Biochemist: What are we starting from, and how does it sit?

Structural biologist: A nanobody against a type II toxin-antitoxin RelE/ParE family toxin from a Thermoproteota archaeon. The structures and binding outcomes are all computed, not measured.

Biochemist: The target sequence is: MNERPKFKLFATESFLKDLERVPKEVKRRIKQRIQEIREDPFREERVREYKNVFKTRIGDYRLAYRVEEDSIILIIVEKRGKIYEELKRRLKGH

The starting nanobody, numbered sequentially, is: QVQLVETGGGLVQPGGSLRLSCTASGFIDDISWMTWYRQAPGKQRELVAVIWGIGGSTNYTDSVRGRFTISRDNTKNMVYLQMNSLKPEDTAVYYCNVDDDDSWGQGTQVTVSS

A model of the two together, with the target as the first chain:
Amino acid sequence: MNERPKFKLFATESFLKDLERVPKEVKRRIKQRIQEIREDPFREERVREYKNVFKTRIGDYRLAYRVEEDSIILIIVEKRGKIYEELKRRLKGH
Amino acid sequence: QVQLVETGGGLVQPGGSLRLSCTASGFIDDISWMTWYRQAPGKQRELVAVIWGIGGSTNYTDSVRGRFTISRDNTKNMVYLQMNSLKPEDTAVYYCNVDDDDSWGQGTQVTVSS
């Protein structure tokens, strides 16, 4: 293939609710990071407990997503201290 | 930088339907999220519905879930709100927004009354 199509972006309902609680200036930074993730979703830090789940830092916030074939699924954006426990809850049962 | 124009509001009886439209001028990329808010007299502006760009994931405030449907047309930079089973408590000025930016349009008035 001469050119790879862009990854499709999806957001869980829980992720959208997370965004409502994030300050506006952080939301802008989140959008920029999502653009970077779509260009190369595999360069971010892996969350080893889960298949194809990655995380990245945005100031005091952490964002986690899963890569499936041609898709990126945004799962959670939360402050650093809460993300691991909540990620487990959202990914319960694989 | 993004200019927003809301249309489609009006006076409707309880149980009726309206379709709101939002035309956005300026740059809106495919990862933008678009929202509808509403503001009733004497109340703060509240979120009604949100739609993510590509992929189309949506969410709604509880009071409209099942009655309202948000959608978007990325090719025309438009977002819509189909409002069914309207109630008097839905009376408000409705605003659209992109990426929760500080820029707001004038809104469109929805009045649900006998």

Structural biologist: CDR1 lies along the target helix carrying K31, Q35 and R38. CDR2 covers a hydrophobic patch between the target's strands and helices, while CDR3 aspartates pair with target K24, K27 and K31.

Biochemist: Binder W52, in CDR2, touches target A11, F15, L16, L19, I34 and L74. Will the target be bound less tightly after W52F?

Structural biologist: No, far more tightly, by prediction, so this becomes the working design. Phenylalanine keeps target A11, L16 and L74 and reaches L9 and F10, while binder V50 meets target L16. The smaller ring probably fits the patch better.

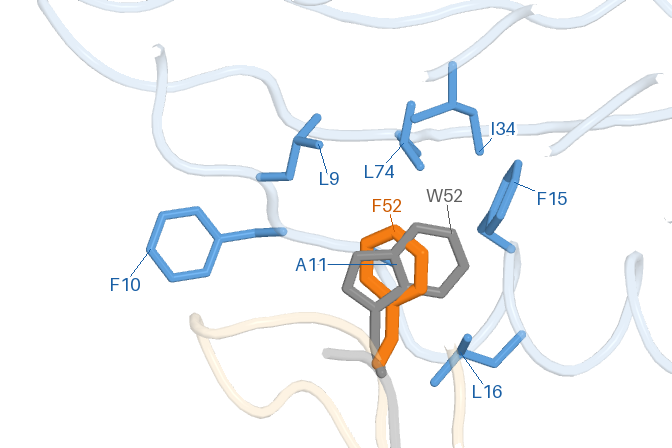
W52F near target L9, A11, L16 and L74, with the old side chain gray, the new orange and target residues blue. In every panel, a dashed line is a polar contact in that particular model; the discussion ignores those that don't recur across predictions.

Biochemist: Binder I54, also in CDR2, has no steady contact. Does binding go down with I54D?

Structural biologist: No, predicted binding goes up, and the replacement stays. Aspartate only grazes target L9, so contacts don't explain the gain.

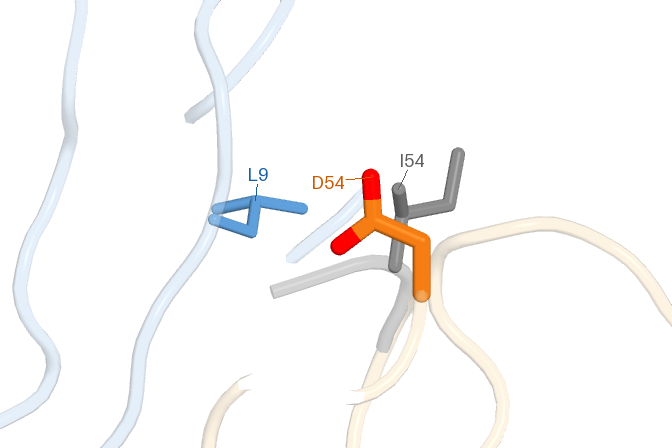
I54D beside target L9.

Biochemist: In CDR3, binder D101 just brushes target K24. What is expected of D101P?

Structural biologist: Likely impaired binding relative to the working design. Proline finds no steady partner, binder D99 loses target K31, and binder D100 loses its packing against target K27. Proline's rigid backbone may misalign these neighbors.

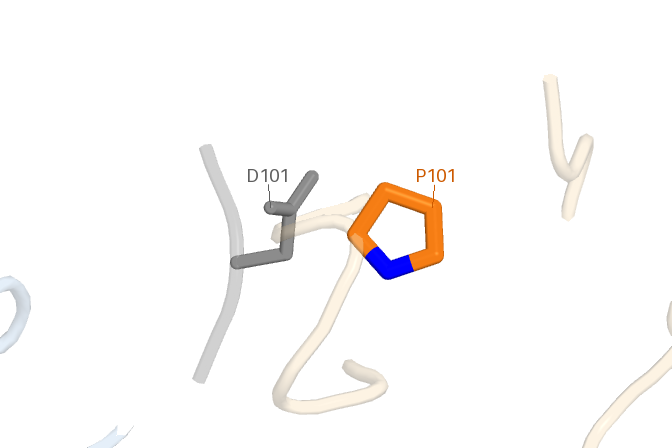
D101P, with the old binder laid onto the new pose.

Biochemist: Next door, binder D102 forms a salt bridge with target K24. How would D102Y change engagement?

Structural biologist: Modelled engagement is about the same, and we keep the aspartate. Tyrosine makes no lasting contact, but binder D101 pairs with target R28, perhaps compensating.

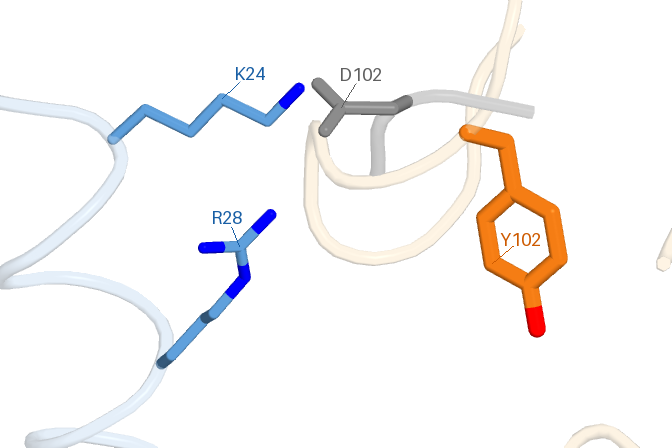
D102Y with target K24 and R28.

Biochemist: Binder D30 pairs with target R38, and D100 with target K27. In CDR2, S57 hydrogen-bonds to target A11's backbone and N59 rests on target L16. Gain, loss or no change from D30A+S57F+N59Q+D100S?

Structural biologist: A large predicted loss. Binder F57 spreads over target F10 through E13, and binder D54 picks up target R38, but both original salt bridges and the A11 hydrogen bond disappear. Those losses may outweigh the added packing, though no single replacement can be blamed.

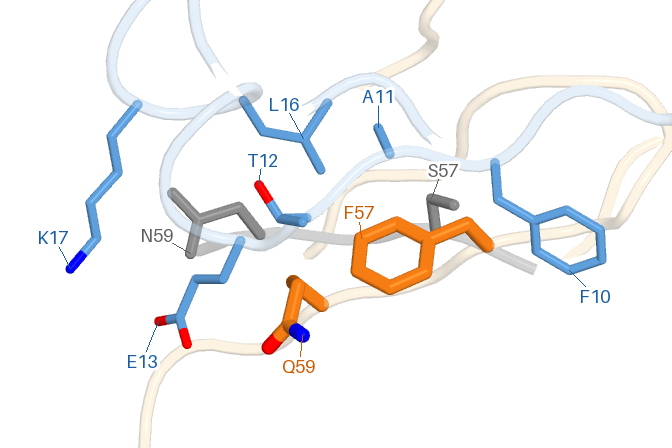
S57F+N59Q near target F10, A11, E13 and L16.

Biochemist: Binder D29 and D99 both pair with target K31, F52 fills the hydrophobic patch, and S57 holds target A11. Is binding weaker after D29Y+F52N+S57K+D99P?

Structural biologist: Yes, far weaker in the prediction, which finds no reliable placement for the binder. Removing two acids and making the patch residue polar could each contribute.

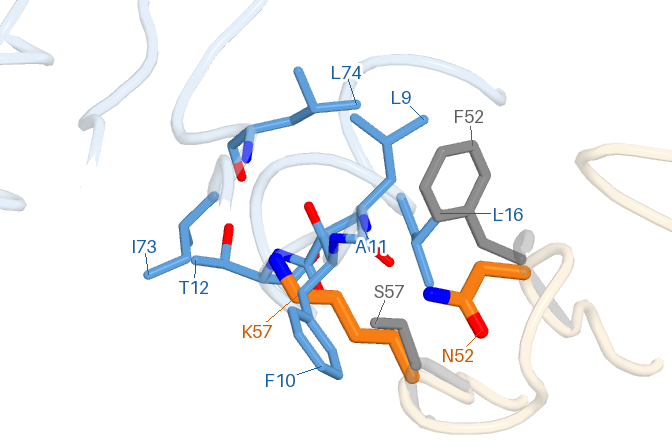
F52N+S57K laid onto the earlier pose, near target L9, A11, L16 and L74.

Biochemist: Binder F52 touches target L9, F10, A11, I34 and L74. Does binding drop with F52A alone?

Structural biologist: Yes, computed binding drops sharply. Alanine only skims target L9 and L16, suggesting the patch needs more hydrophobic bulk than a methyl group.

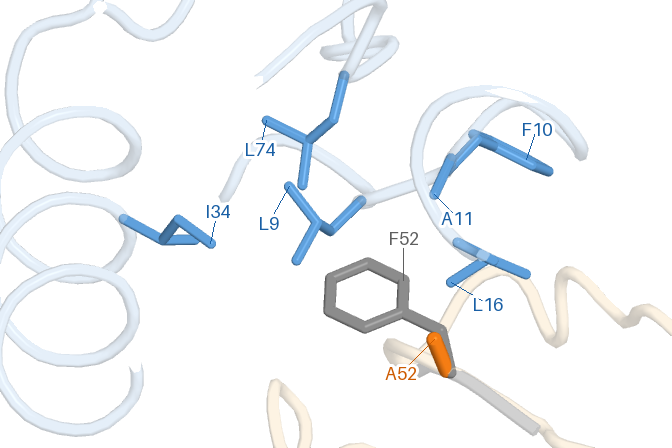
F52A with target L9, L16, I34 and L74.

Biochemist: Binder D30 pairs with target R38, I31 lies against target L9, K31, I34 and Q35, F52 occupies the patch, and D54 grazes target L9. What is the forecast for D30W+I31V+F52M+D54S?

Structural biologist: Likely improved binding, making this the working design. Binder W30 covers target L9, I34, R38 and I72 and hydrogen-bonds to F7's backbone. Binder V31 keeps isoleucine's partners, and M52 settles against target F15, L16, L19 and L74. Binder S54 and G55 both hydrogen-bond to target L9's backbone. Broader burial and a better grip on the strand plausibly help, but the credit is shared.

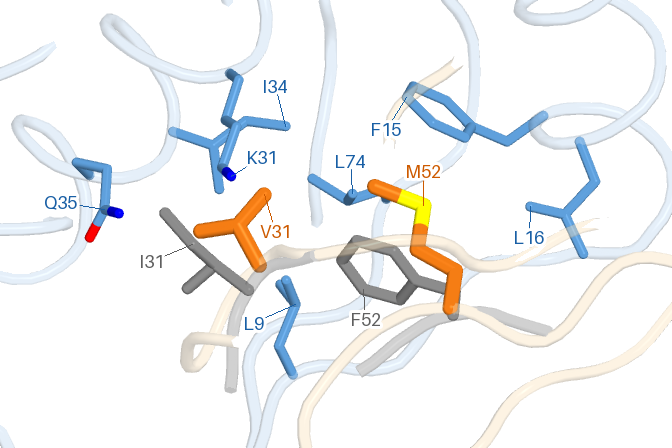
F52M+I31V among target L9, F15, L16, I34 and L74.

Biochemist: Binder W30 and V31 share target L9 and I34, V50 touches target L16, and T58 brushes target E13 and L16. What does W30F+V31L+V50M+T58R do to engagement?

Structural biologist: It greatly weakens modelled engagement. Binder F30 barely reaches target L9 and R38 and cannot donate tryptophan's hydrogen bond. Binder L31 keeps only target Q35 and R38, while M50 and R58 add no partners. Looser CDR1 packing is a plausible cause, though not isolated.

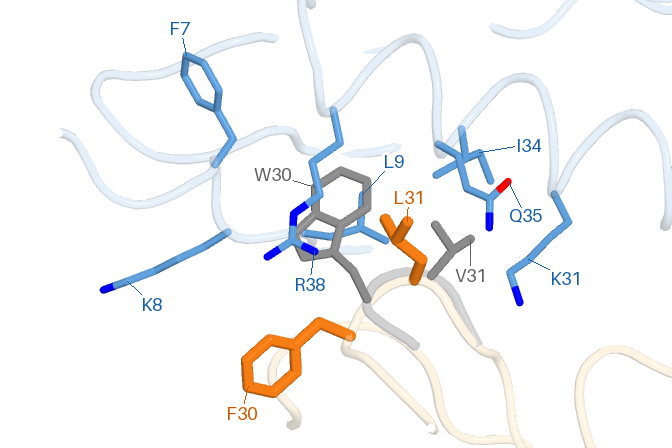
W30F+V31L near target F7, L9, I34, Q35 and R38.

Biochemist: Binder G56, in CDR2, lightly touches target L9. Gain, loss or no change from G56V?

Structural biologist: A predicted loss. Valine meets target F10, but binder W30 loses target F7, I34 and I72. The branched side chain may shift how both loops sit.

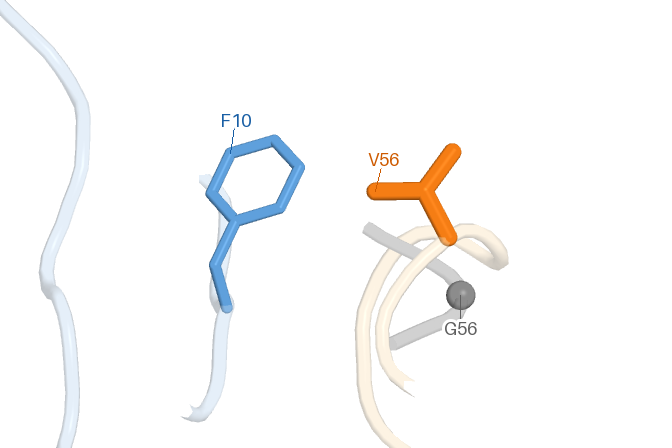
G56V beside target F10.

Biochemist: Binder S32 hydrogen-bonds to target K31, G55 and G56 lie by target L9, and N59 touches target E13 and L16. Is the target held less tightly after S32D+G55W+G56L+N59L?

Structural biologist: Yes, much less tightly by prediction, with no dependable bound arrangement. Bulky residues replacing both glycines might crowd the strand, but the individual effects are unknown.

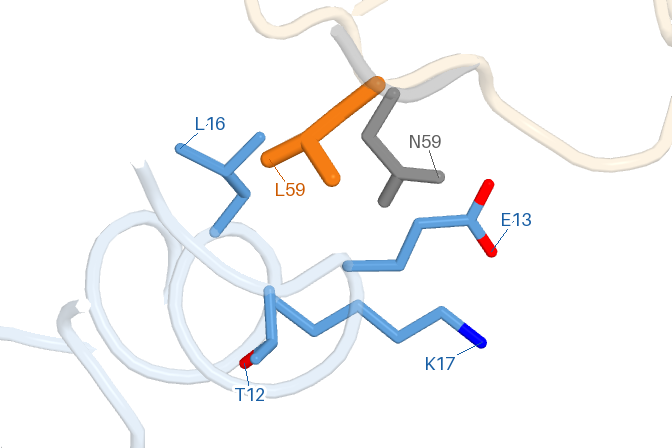
N59L laid onto the earlier pose, near target E13, L16 and K17.

Biochemist: Binder W30 spans target F7, L9, I34, R38 and I72. Binder G53 brushes target L9, D99 pairs with target K31, and D101 brushes target K24. Does binding fall with W30Y+G53L+D99T+D101Y?

Structural biologist: Yes, predicted binding falls steeply. The complex is too uncertain for contacts to be read, although giving up both the tryptophan and an acid could be costly.

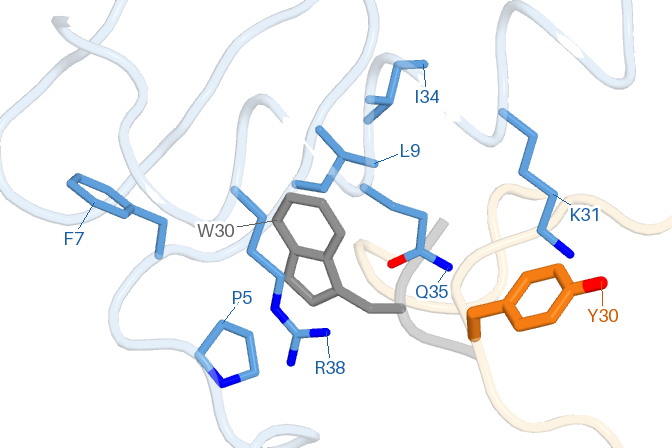
W30Y laid onto the earlier pose, near target F7, L9, I34 and R38.

Biochemist: What is expected of G53Y alone, where the binder's glycine hardly touches target L9?

Structural biologist: Likely impaired binding. Tyrosine finds no steady partner. Binder M52 trades target F15 and L19 for L9, and binder W30 loses target I72. Glycine may allow the loop shape that seats methionine.

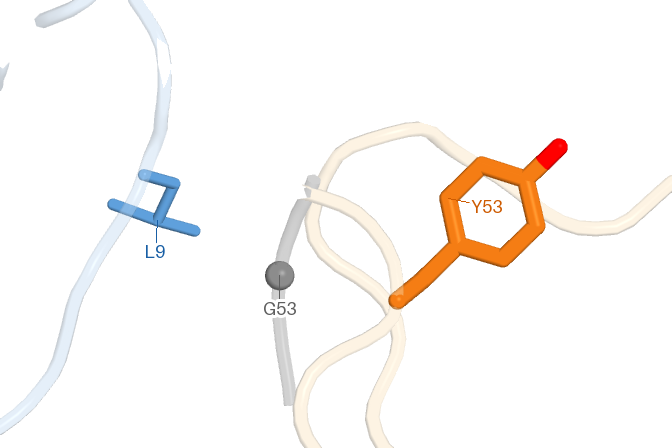
G53Y beside target L9.

Biochemist: Binder S57 lies against target F10 and A11, hydrogen-bonding to A11's backbone. How would S57T affect engagement?

Structural biologist: It weakens predicted engagement. The hydrogen bond survives, but packing moves from target F10 to L16. Perhaps the extra methyl fits poorly so near the strand.

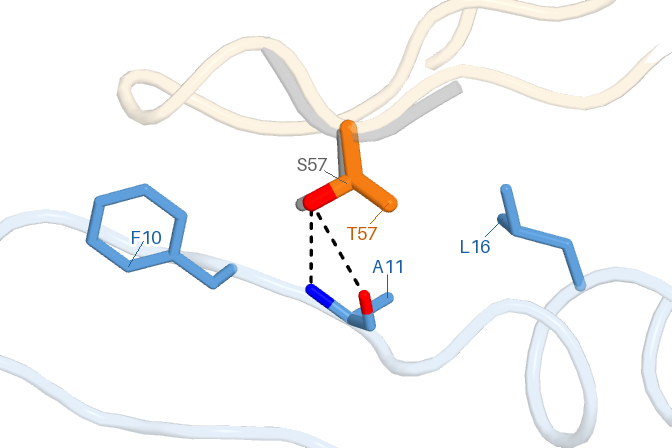
S57T with target F10, A11 and L16.

Biochemist: Binder D102 pairs with target K24. Gain, loss or no change from D102Q?

Structural biologist: Essentially no predicted change, so the aspartate stays. Glutamine rests against target K24 without a salt bridge. Taken with the tyrosine result, that suggests this charge is dispensable.

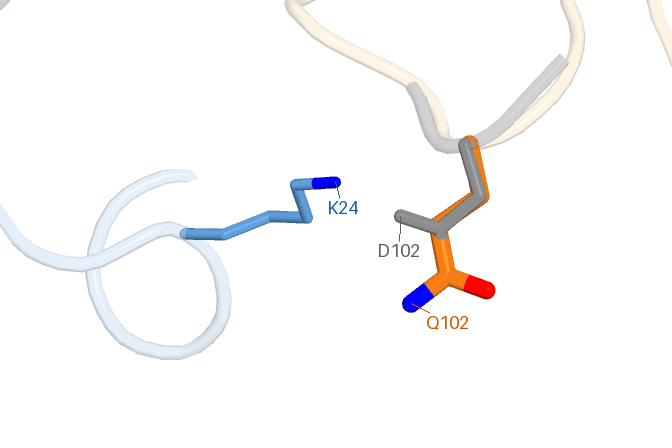
D102Q beside target K24.

Biochemist: Binder D100 packs against target K27 and forms a salt bridge with it. Is binding weaker after D100N?

Structural biologist: Yes, much weaker as modelled. Asparagine still touches target K27, but the salt bridge goes, and binder W30, M52 and S57 each lose a contact. Since the shape barely changes, the charge probably matters, consistent with the earlier design containing D100S.

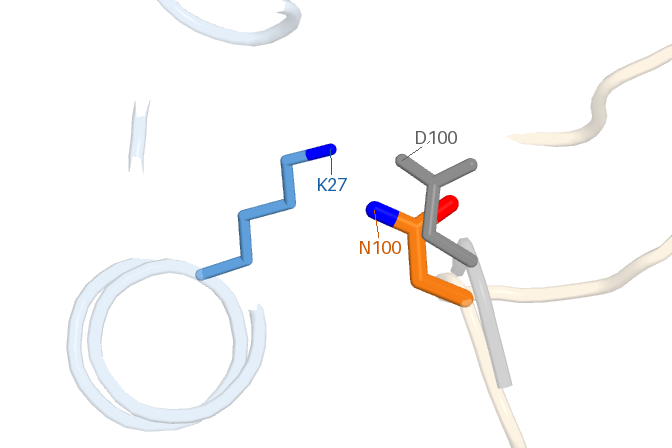
D100N beside target K27.

Biochemist: Which design is best overall?

Structural biologist: The one carrying D30W+I31V+W52M+I54S relative to the start, with far better predicted binding and a confidently modelled interface.

Its sequence is: QVQLVETGGGLVQPGGSLRLSCTASGFIDWVSWMTWYRQAPGKQRELVAVIMGSGGSTNYTDSVRGRFTISRDNTKNMVYLQMNSLKPEDTAVYYCNVDDDDSWGQGTQVTVSS

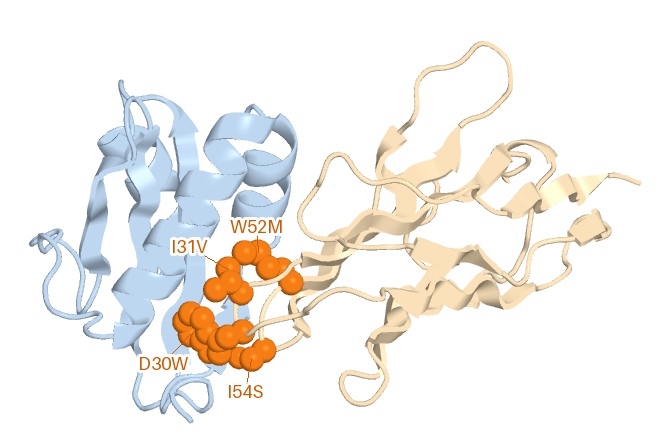
The whole final complex, with the target pale blue, the binder pale orange and side chains differing from the start as orange spheres.

Biochemist: So what does this target want from a binder?

Structural biologist: The predictions favor hydrophobic packing flanked by acids. At binder position 52, phenylalanine or methionine suits the patch around target L16 and L74, better than the larger tryptophan or tiny alanine. Binder W30 and V31 cover target L9 and I34, though their support comes from combined replacements. Small residues suit binder positions 53 to 57, where S54, G55 and S57 hydrogen-bond to the target strand's backbone.

Among the binder's acids, D100 opposite target K27 has the clearest support. Binder D29 and D99 pair with target K31 but are never changed alone, while position 102 tolerates neutral residues. The predictions argue against neutralizing binder D100, putting proline at 101, or adding bulk at 53, 56 or 57.